Side-chain swaps in a minibinder against MESH1

The target is guanosine-3',5'-bis(diphosphate) 3'-pyrophosphohydrolase MESH1.

Target sequence: MSSDAALILEAANFAAEKHKQQRRKDPEKTPYINHPLGVARILSHEGGITDTAVLQAALLHDTVEDTNTTFEEIELHFGQDVRNIVEEVTDDKTLPKMERKRLQMEHAPHCSQKAKLVKLADKLYNLRDLKRCTPEGWSEQRVQEYFQWASEVVKGLRGTNSILEGKLDHMFMDQGIAV

Starting binder sequence: QIRSYRVRGVNADDLARKVKELLSQFPFKKVMVMVEPDDDDEDGGEYGDVQGMIMIQAEGAKEPAVIVANPELPEALNEEEILAEVKEFAEENQ

Here is the predicted structure of the unmutated complex.
Amino acid sequence: MSSDAALILEAANFAAEKHKQQRRKDPEKTPYINHPLGVARILSHEGGITDTAVLQAALLHDTVEDTNTTFEEIELHFGQDVRNIVEEVTDDKTLPKMERKRLQMEHAPHCSQKAKLVKLADKLYNLRDLKRCTPEGWSEQRVQEYFQWASEVVKGLRGTNSILEGKLDHMFMDQGIAV
Amino acid sequence: QIRSYRVRGVNADDLARKVKELLSQFPFKKVMVMVEPDDDDEDGGEYGDVQGMIMIQAEGAKEPAVIVANPELPEALNEEEILAEVKEFAEENQ
């Protein structure tokens, strides 16, 4: 019935539709779908991940947080494993932004190995994006604080994928952060 | 322990720097300070509401202690007031 490629394309198509009006905050207003695609690509091409549920969850990981998608909808279309990973990587948007960041640090060591993979790739993508194109109005100090916060989240994700963790460590060390 | 405050009328980078300097005077094993302008600040100016998080943990403490700067709260502290609160918080948790 469905090949792994077909399953990946279904998640990508779903995410593209949900994010179709959403843009990144970079100066070019890049279509938002580039982010979940890039996260999934990091997992497959750099992290060596072939687990279809992990790759689908990466493609879908911002759909509930940023769109009207529900976890029930994810489960209906992609099954319970994907739904559970997406749920573990979705912030509670009823909370203030800094509470959400604090909870990312608190929850990181306790989430499933599959959720940890998605979180590692998400952090790697965002740190690379931040270095490539610093958001308008961000000082160097604000970039440094973001890297420091990300390094604390990643400490909770250790022991999950040595390649992705090594790439994150190089970025932290380049930013003057001890790992 | 978590405390929340609204902090208004400050520059985010200046506040973060002053908080880091203040906390450096204590023997915490972990200190993390993050302060940024509120994304919804219509003025977008140098001084205004901030969002932020201060995490400290003393040697031997089972859990870190945290201050959150939450612009949704009704009452606001100025720079001198929040620095006094951070110092008191640090003294209570060292």
């Amino acid at each position: 019935m469905s090949s792994d490629a077909a399953l990946i394309l279904e998640a990508a198509n779903f995410a593209a539709e949900k994010h179709k009006q959403q843009r990144r905050k970079d100066p070019e207003k890049t279509p938002y779908i580039n982010h979940p695609l890039g996260v999934a690509r990091i997992l497959s091409h750099e992290g060596g991940i072939t687990d279809t549920a992990v790759l689908q969850a990466a493609l879908l990981h911002d759909t509930v947080e940023d769109t009207n998608t529900t976890f029930e909808e994810i489960e209906l279309h992609f099954g319970q494993d994907v739904r559970n990973i997406v749920e573990e990587v979705t912030d509670d948007k009823t909370l203030p932004k800094m509470e959400r960041k604090r909870l990312q640090m608190e929850h990181a060591p306790h989430c499933s190995q599959k959720a940890k993979l998605v979180k590692l790739a998400d952090k790697l993508y965002n740190l690379r994006d931040l270095k490539r194109c610093t958001p308008e109005g961000w000082s160097e100090q604000r970039v440094q604080e973001y890297f420091q916060w990300a390094s604390e989240v990643v400490k909770g994700l250790r022991g999950t994928n040595s390649i992705l963790e090594g790439k994150l460590d190089h970025m932290f060390m380049d930013q003057g952060i001890a790992v | 322990q978590i405390r929340s405050y609204r902090v208004r009328g400050v520059n985010a980078d200046d506040l973060a720097r002053k908080v880091k300097e203040l906390l450096s005077q204590f023997p915490f094993k972990k200190v993390m300070v993050m302060v940024e302008p509120d994304d919804d600040d219509e003025d977008g100016g140098e001084y205004g509401d901030v969002q932020g998080m201060i995490m400290i943990q003393a040697e031997g403490a089972k859990e870190p202690a945290v201050i959150v700067a939450n612009p949704e709260l009704p009452e606001a502290l100025n720079e001198e007031e929040i620095l006094a609160e951070v110092k008191e918080f640090a003294e209570e948790n060292q």

All structures and binding outcomes described here come from calculation, and none has been measured.

Round 1 makes the double swap M32W+M34D in the binder's second strand, and computed binding goes down sharply. In the starting design, Met32 lies against the target's Met105, Gln148 and Trp149, while Met34 touches the target's Met98, Lys101, Glu145 and Trp149. The variant has no reliable placement on the target. A bulky ring may not fit here, and a carboxylate would be costly to bury, but the two effects cannot be separated.

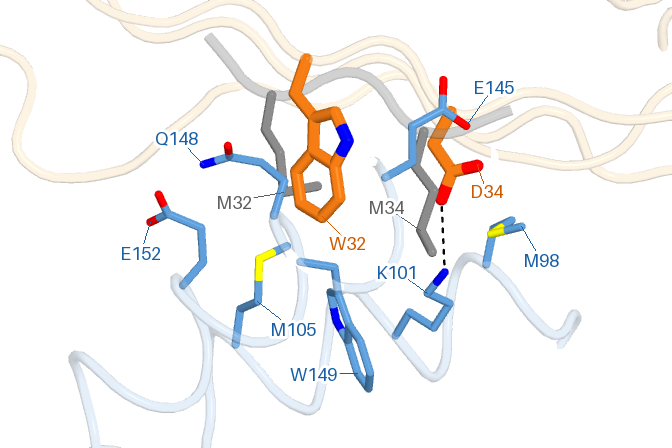
M32W+M34D, with old side chains in gray, new ones in orange and target residues in blue, including Met98, Met105 and Trp149. In every panel, a dashed line is a polar contact in that particular model; the text follows the consensus of the predictions, so the two can differ.

Round 2 tries D13L in the first helix of the starting design, and the variant is predicted to bind worse. The binder's Asp13 hydrogen-bonds to the target's Ser139 and rests against Gln141, with which it also shares a backbone hydrogen bond. Leucine touches both residues but makes neither bond. A new contact between binder Met55 and target Glu152 apparently does not compensate.

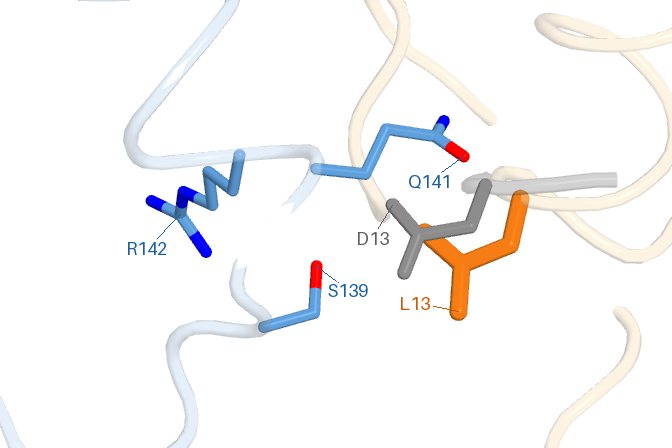
D13L beside the target's Ser139, Gln141 and Arg142.

Round 3 tests D13T, which is also disfavored by the calculation. Threonine keeps only the contact with the target's Gln141, and despite its hydroxyl, the hydrogen bonds are again missing. The two swaps suggest that this site depends on the particular bonding geometry of aspartate. The starting sequence remains the best design so far.

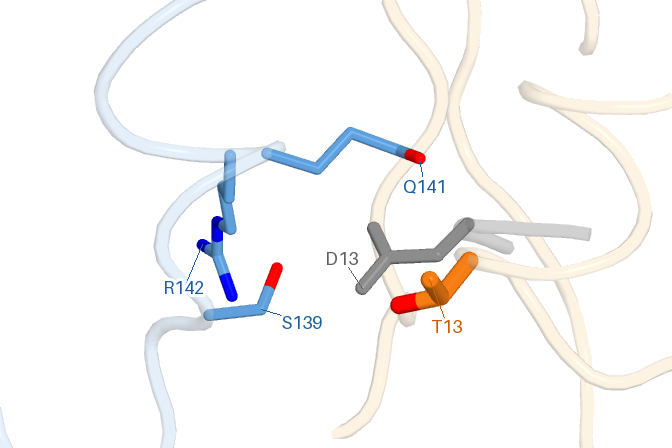
D13T with the target's Ser139, Gln141 and Arg142.

Round 4 combines I2Q+E36R, in the first and second strands, and is predicted to bind far worse. Glutamine at position 2 touches the target's Arg102, as isoleucine does. Glu36 forms salt bridges with the target's Lys97 and Arg142, whereas Arg36 pairs with the target's Glu145 and brings its positive charge close to Arg142. The binder's Asp13 also loses its contacts. Repulsion is a plausible cause, although a cost from I2Q cannot be excluded.

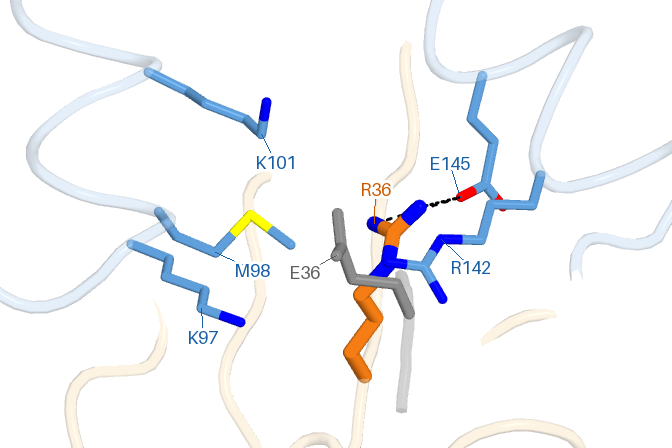
E36R among the target's Lys97, Met98, Arg142 and Glu145.

Round 5 makes E36W alone, and computed binding is essentially unchanged. Tryptophan gives up the salt bridges but spreads across the target's Lys97, Met98, Lys101, Trp138, Arg142 and Tyr146, and hydrogen-bonds to Glu145. Broad packing seems to repay the lost charge pairing, so an acid is not the only workable residue here. With no clear gain, the binder keeps Glu36.

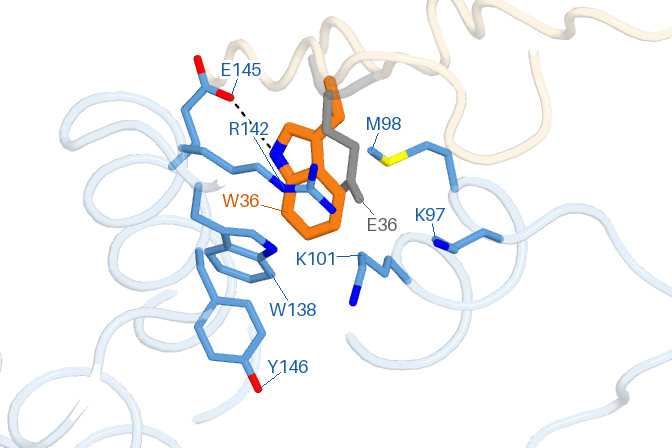
E36W with target residues including Lys97, Trp138, Arg142 and Tyr146.

Round 6 introduces S4R+D39E, and the pair is favored by the calculation. Ser4, in the first strand, has no lasting contact with the target. Arginine reaches the target's Glu99 to form a salt bridge, though it also approaches the positive Arg102. In a binder loop, Asp39 pairs with the target's Lys97 and Arg142, while Glu39 here pairs only with Arg142. Elsewhere, binder Met55 gains contact with target Glu152, and binder Met53 loses target Met98. The new bridge may explain the gain, but neither swap is tested alone. Both are carried into the best design so far.

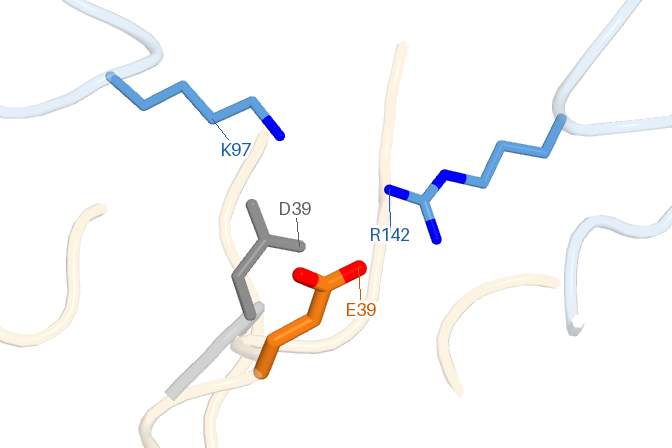
D39E next to the target's Lys97 and Arg142.

Round 7 adds V33K to this design, and computed binding falls steeply. Val33, in the second strand, only grazes the target's Glu145, and the lysine variant cannot be placed on the target with confidence. So small a contact does not explain so large a loss.

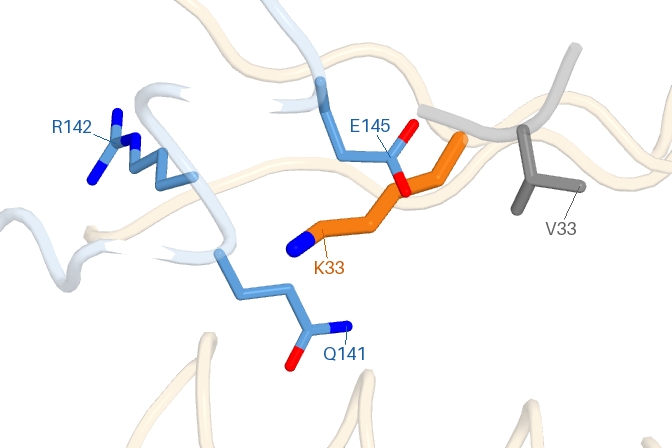
V33K with the target's Gln141, Arg142 and Glu145.

Round 8 tries V33R, and it too is strongly disfavored. Once more, no dependable bound arrangement emerges. Valine suits β-strands and may help hold the neighboring Met32 and Met34 in place, a job that long, charged side chains could do poorly. This is only an inference, and the binder retains Val33.

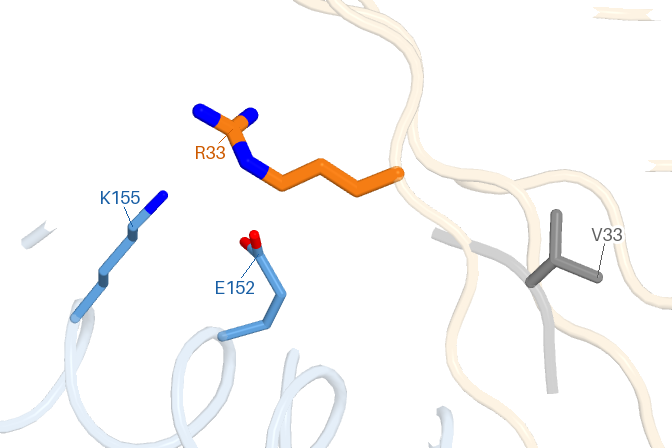
V33R, overlaid on the earlier design's pose, with the target's Glu152 and Lys155.

Round 9 makes R4Y, and the variant is predicted to bind better. Tyrosine replaces the salt bridge to the target's Glu99 with a hydrogen bond and also lies against that residue. Being neutral, it removes the like charge near the target's Arg102, which probably helps on a patch bearing both signs. Binder Met53 regains target Met98, while the binder's Met32 and Met55 lose target Glu152 and its Val68 loses target Glu99. Tyr4 is carried forward.

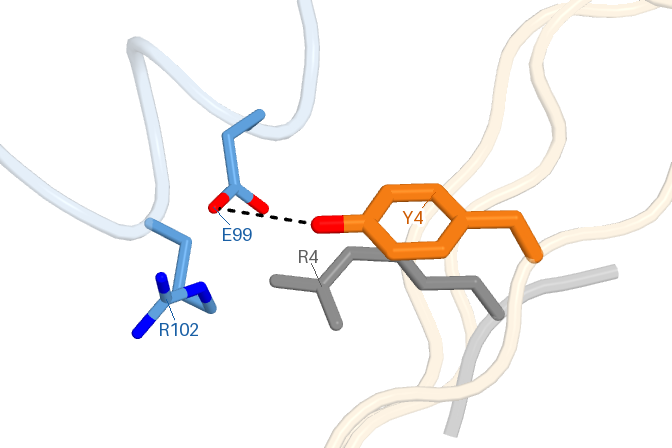
R4Y beside the target's Glu99 and Arg102.

Round 10 tests A16S in the first helix, and computed binding goes up. Alanine scarcely reaches the target's Gln141 and Glu145, whereas serine hydrogen-bonds to both. The added hydroxyl appears to satisfy polar groups that are already close by, while demanding very little extra room. This variant becomes the best design so far.

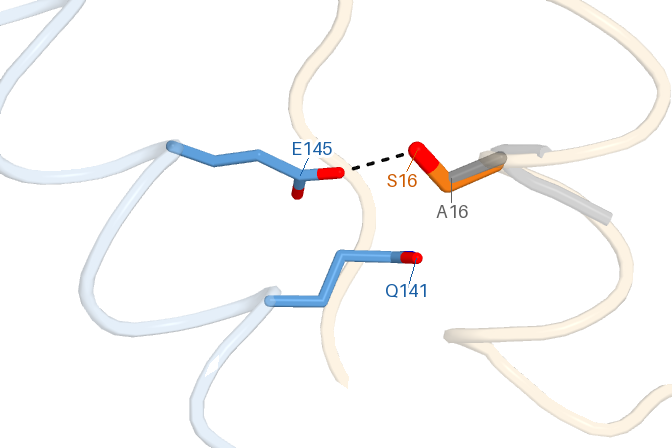
A16S with the target's Gln141 and Glu145.

Round 11 changes the same position with S16K, and the calculation strongly disfavors it. Lysine forms a salt bridge with the target's Glu145, but the serine's hydrogen bonds disappear, and the binder's Asp13 loses its hold on target Ser139 and Gln141. New contacts from the binder's Lys30, Gln51 and Met55 do not make up the difference. The long side chain probably pushes this part of the helix away, so Ser16 stays.

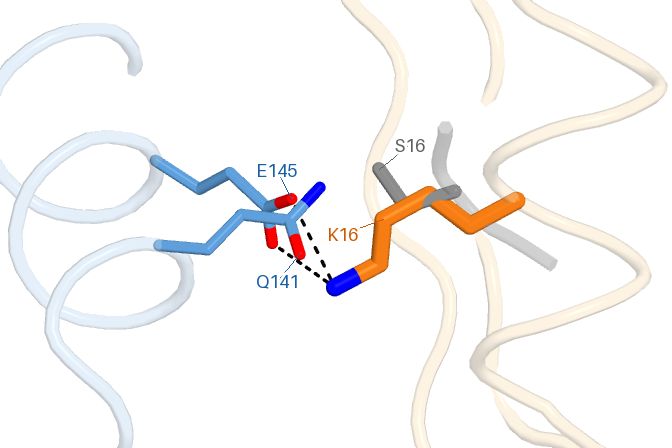
S16K near the target's Gln141 and Glu145.

Round 12 brings M34I+M55F, in the second and third strands, and is predicted to bind worse. Ile34 keeps the target's Met98, Glu145 and Trp149 but no longer reaches Lys101 or Tyr146. Phe55 touches the target's Met105, just as methionine does. Nearby packing also thins, with the binder's Met32, Glu36 and Met53 coming away from target Trp149, Lys97 and Met98, respectively. Shorter, branched isoleucine may fill the site less well, though the phenylalanine could share the blame. Neither swap is kept.

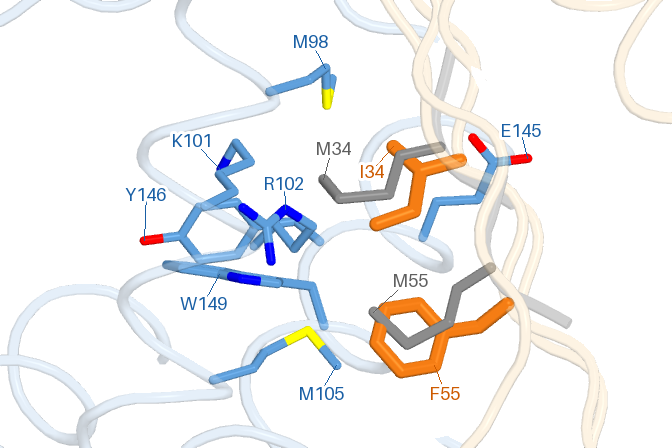
M34I+M55F among target residues including Met98, Lys101, Met105, Tyr146 and Trp149.

Round 13 tries G52V in the third strand, and computed binding stays about level. Like glycine, valine only brushes the target's Met98. The binder's Val68 and Pro71 pick up contacts with target Glu99 and Pro96, respectively, while binder Glu36 stops packing against target Lys97. These shifts seem to have little net effect, and Gly52 remains.

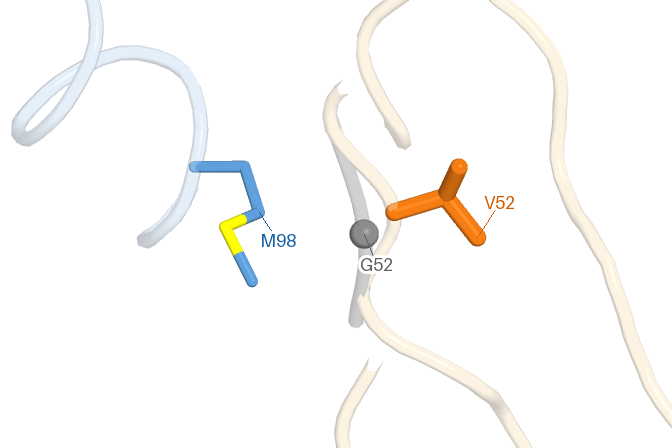
G52V with the target's Met98.

Round 14 makes E36R+E39R, and the variant is predicted to bind far worse. In the best design so far, Glu36 forms salt bridges with the target's Lys97 and Arg142, and Glu39 with the target's Lys25 and Arg142. All of these are lost. Arg36 still touches target Met98 and Arg142 but sets like charges together, and Arg39 finds no stable partner. As in round 4, the likely problem is positive charge facing a basic patch, although E36R is never tested alone.

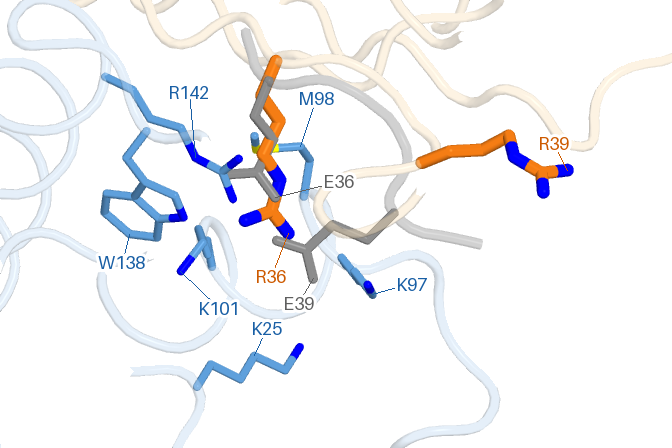
E36R+E39R with target residues including Lys25, Lys97 and Arg142.

Round 15 tests R17E in the first helix, and the calculation shows no clear preference. Arg17 hardly meets the target's Gln141, while glutamate settles against it. Neither forms a salt bridge with the target, which may be why reversing the charge matters so little. The swap is not adopted.

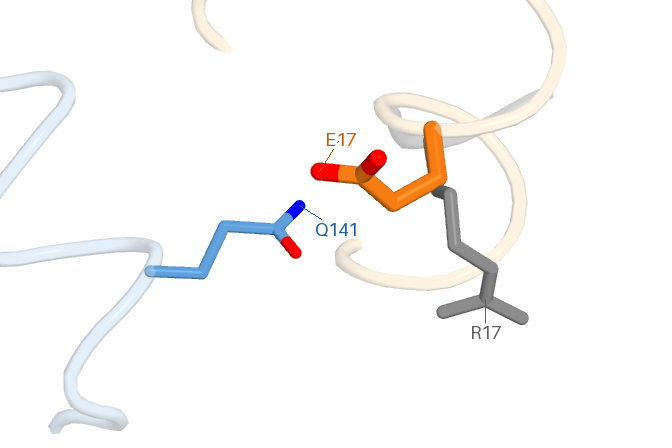
R17E beside the target's Gln141.

The best design overall is the one from round 10. It differs from the start by S4Y+A16S+D39E and is predicted to bind far better, with a confidently modelled interface.

Final binder sequence: QIRYYRVRGVNADDLSRKVKELLSQFPFKKVMVMVEPDEDDEDGGEYGDVQGMIMIQAEGAKEPAVIVANPELPEALNEEEILAEVKEFAEENQ

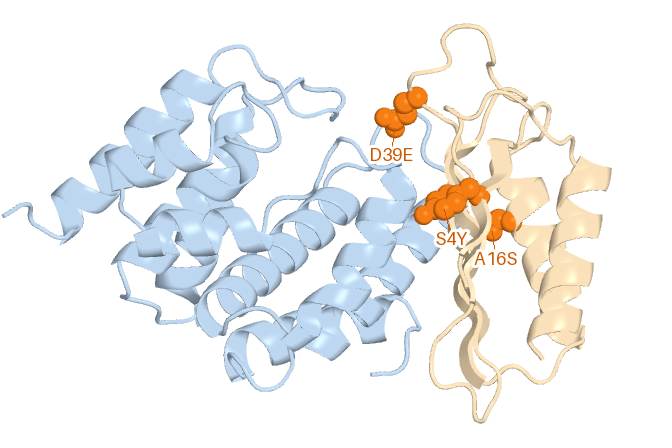
The whole final complex, with the target in pale blue, the binder in pale orange and the side chains that differ from the start as orange spheres.

Against MESH1, the predictions favor a nonpolar center, in which the binder's methionines at 32, 34, 53 and 55 cover the target's Met98, Met105 and Trp149. Around it they favor complementary charges: binder Glu36 and Glu39 face target Lys25, Lys97 and Arg142, while binder Lys20 and Lys30 pair with target Glu145 and Glu152. Tryptophan is a comparable alternative at position 36. Hydrogen bonds complete the interface, with the binder's Asp13 and small, polar Ser16 engaging target Ser139, Gln141 and Glu145, and its neutral Tyr4 meeting target Glu99.

The predictions disfavor arginines facing the basic patch, leucine or threonine at binder position 13, lysine at 16, and long, positive side chains in place of Val33. They also favor leaving the central methionines intact, since both paired swaps there lower computed binding.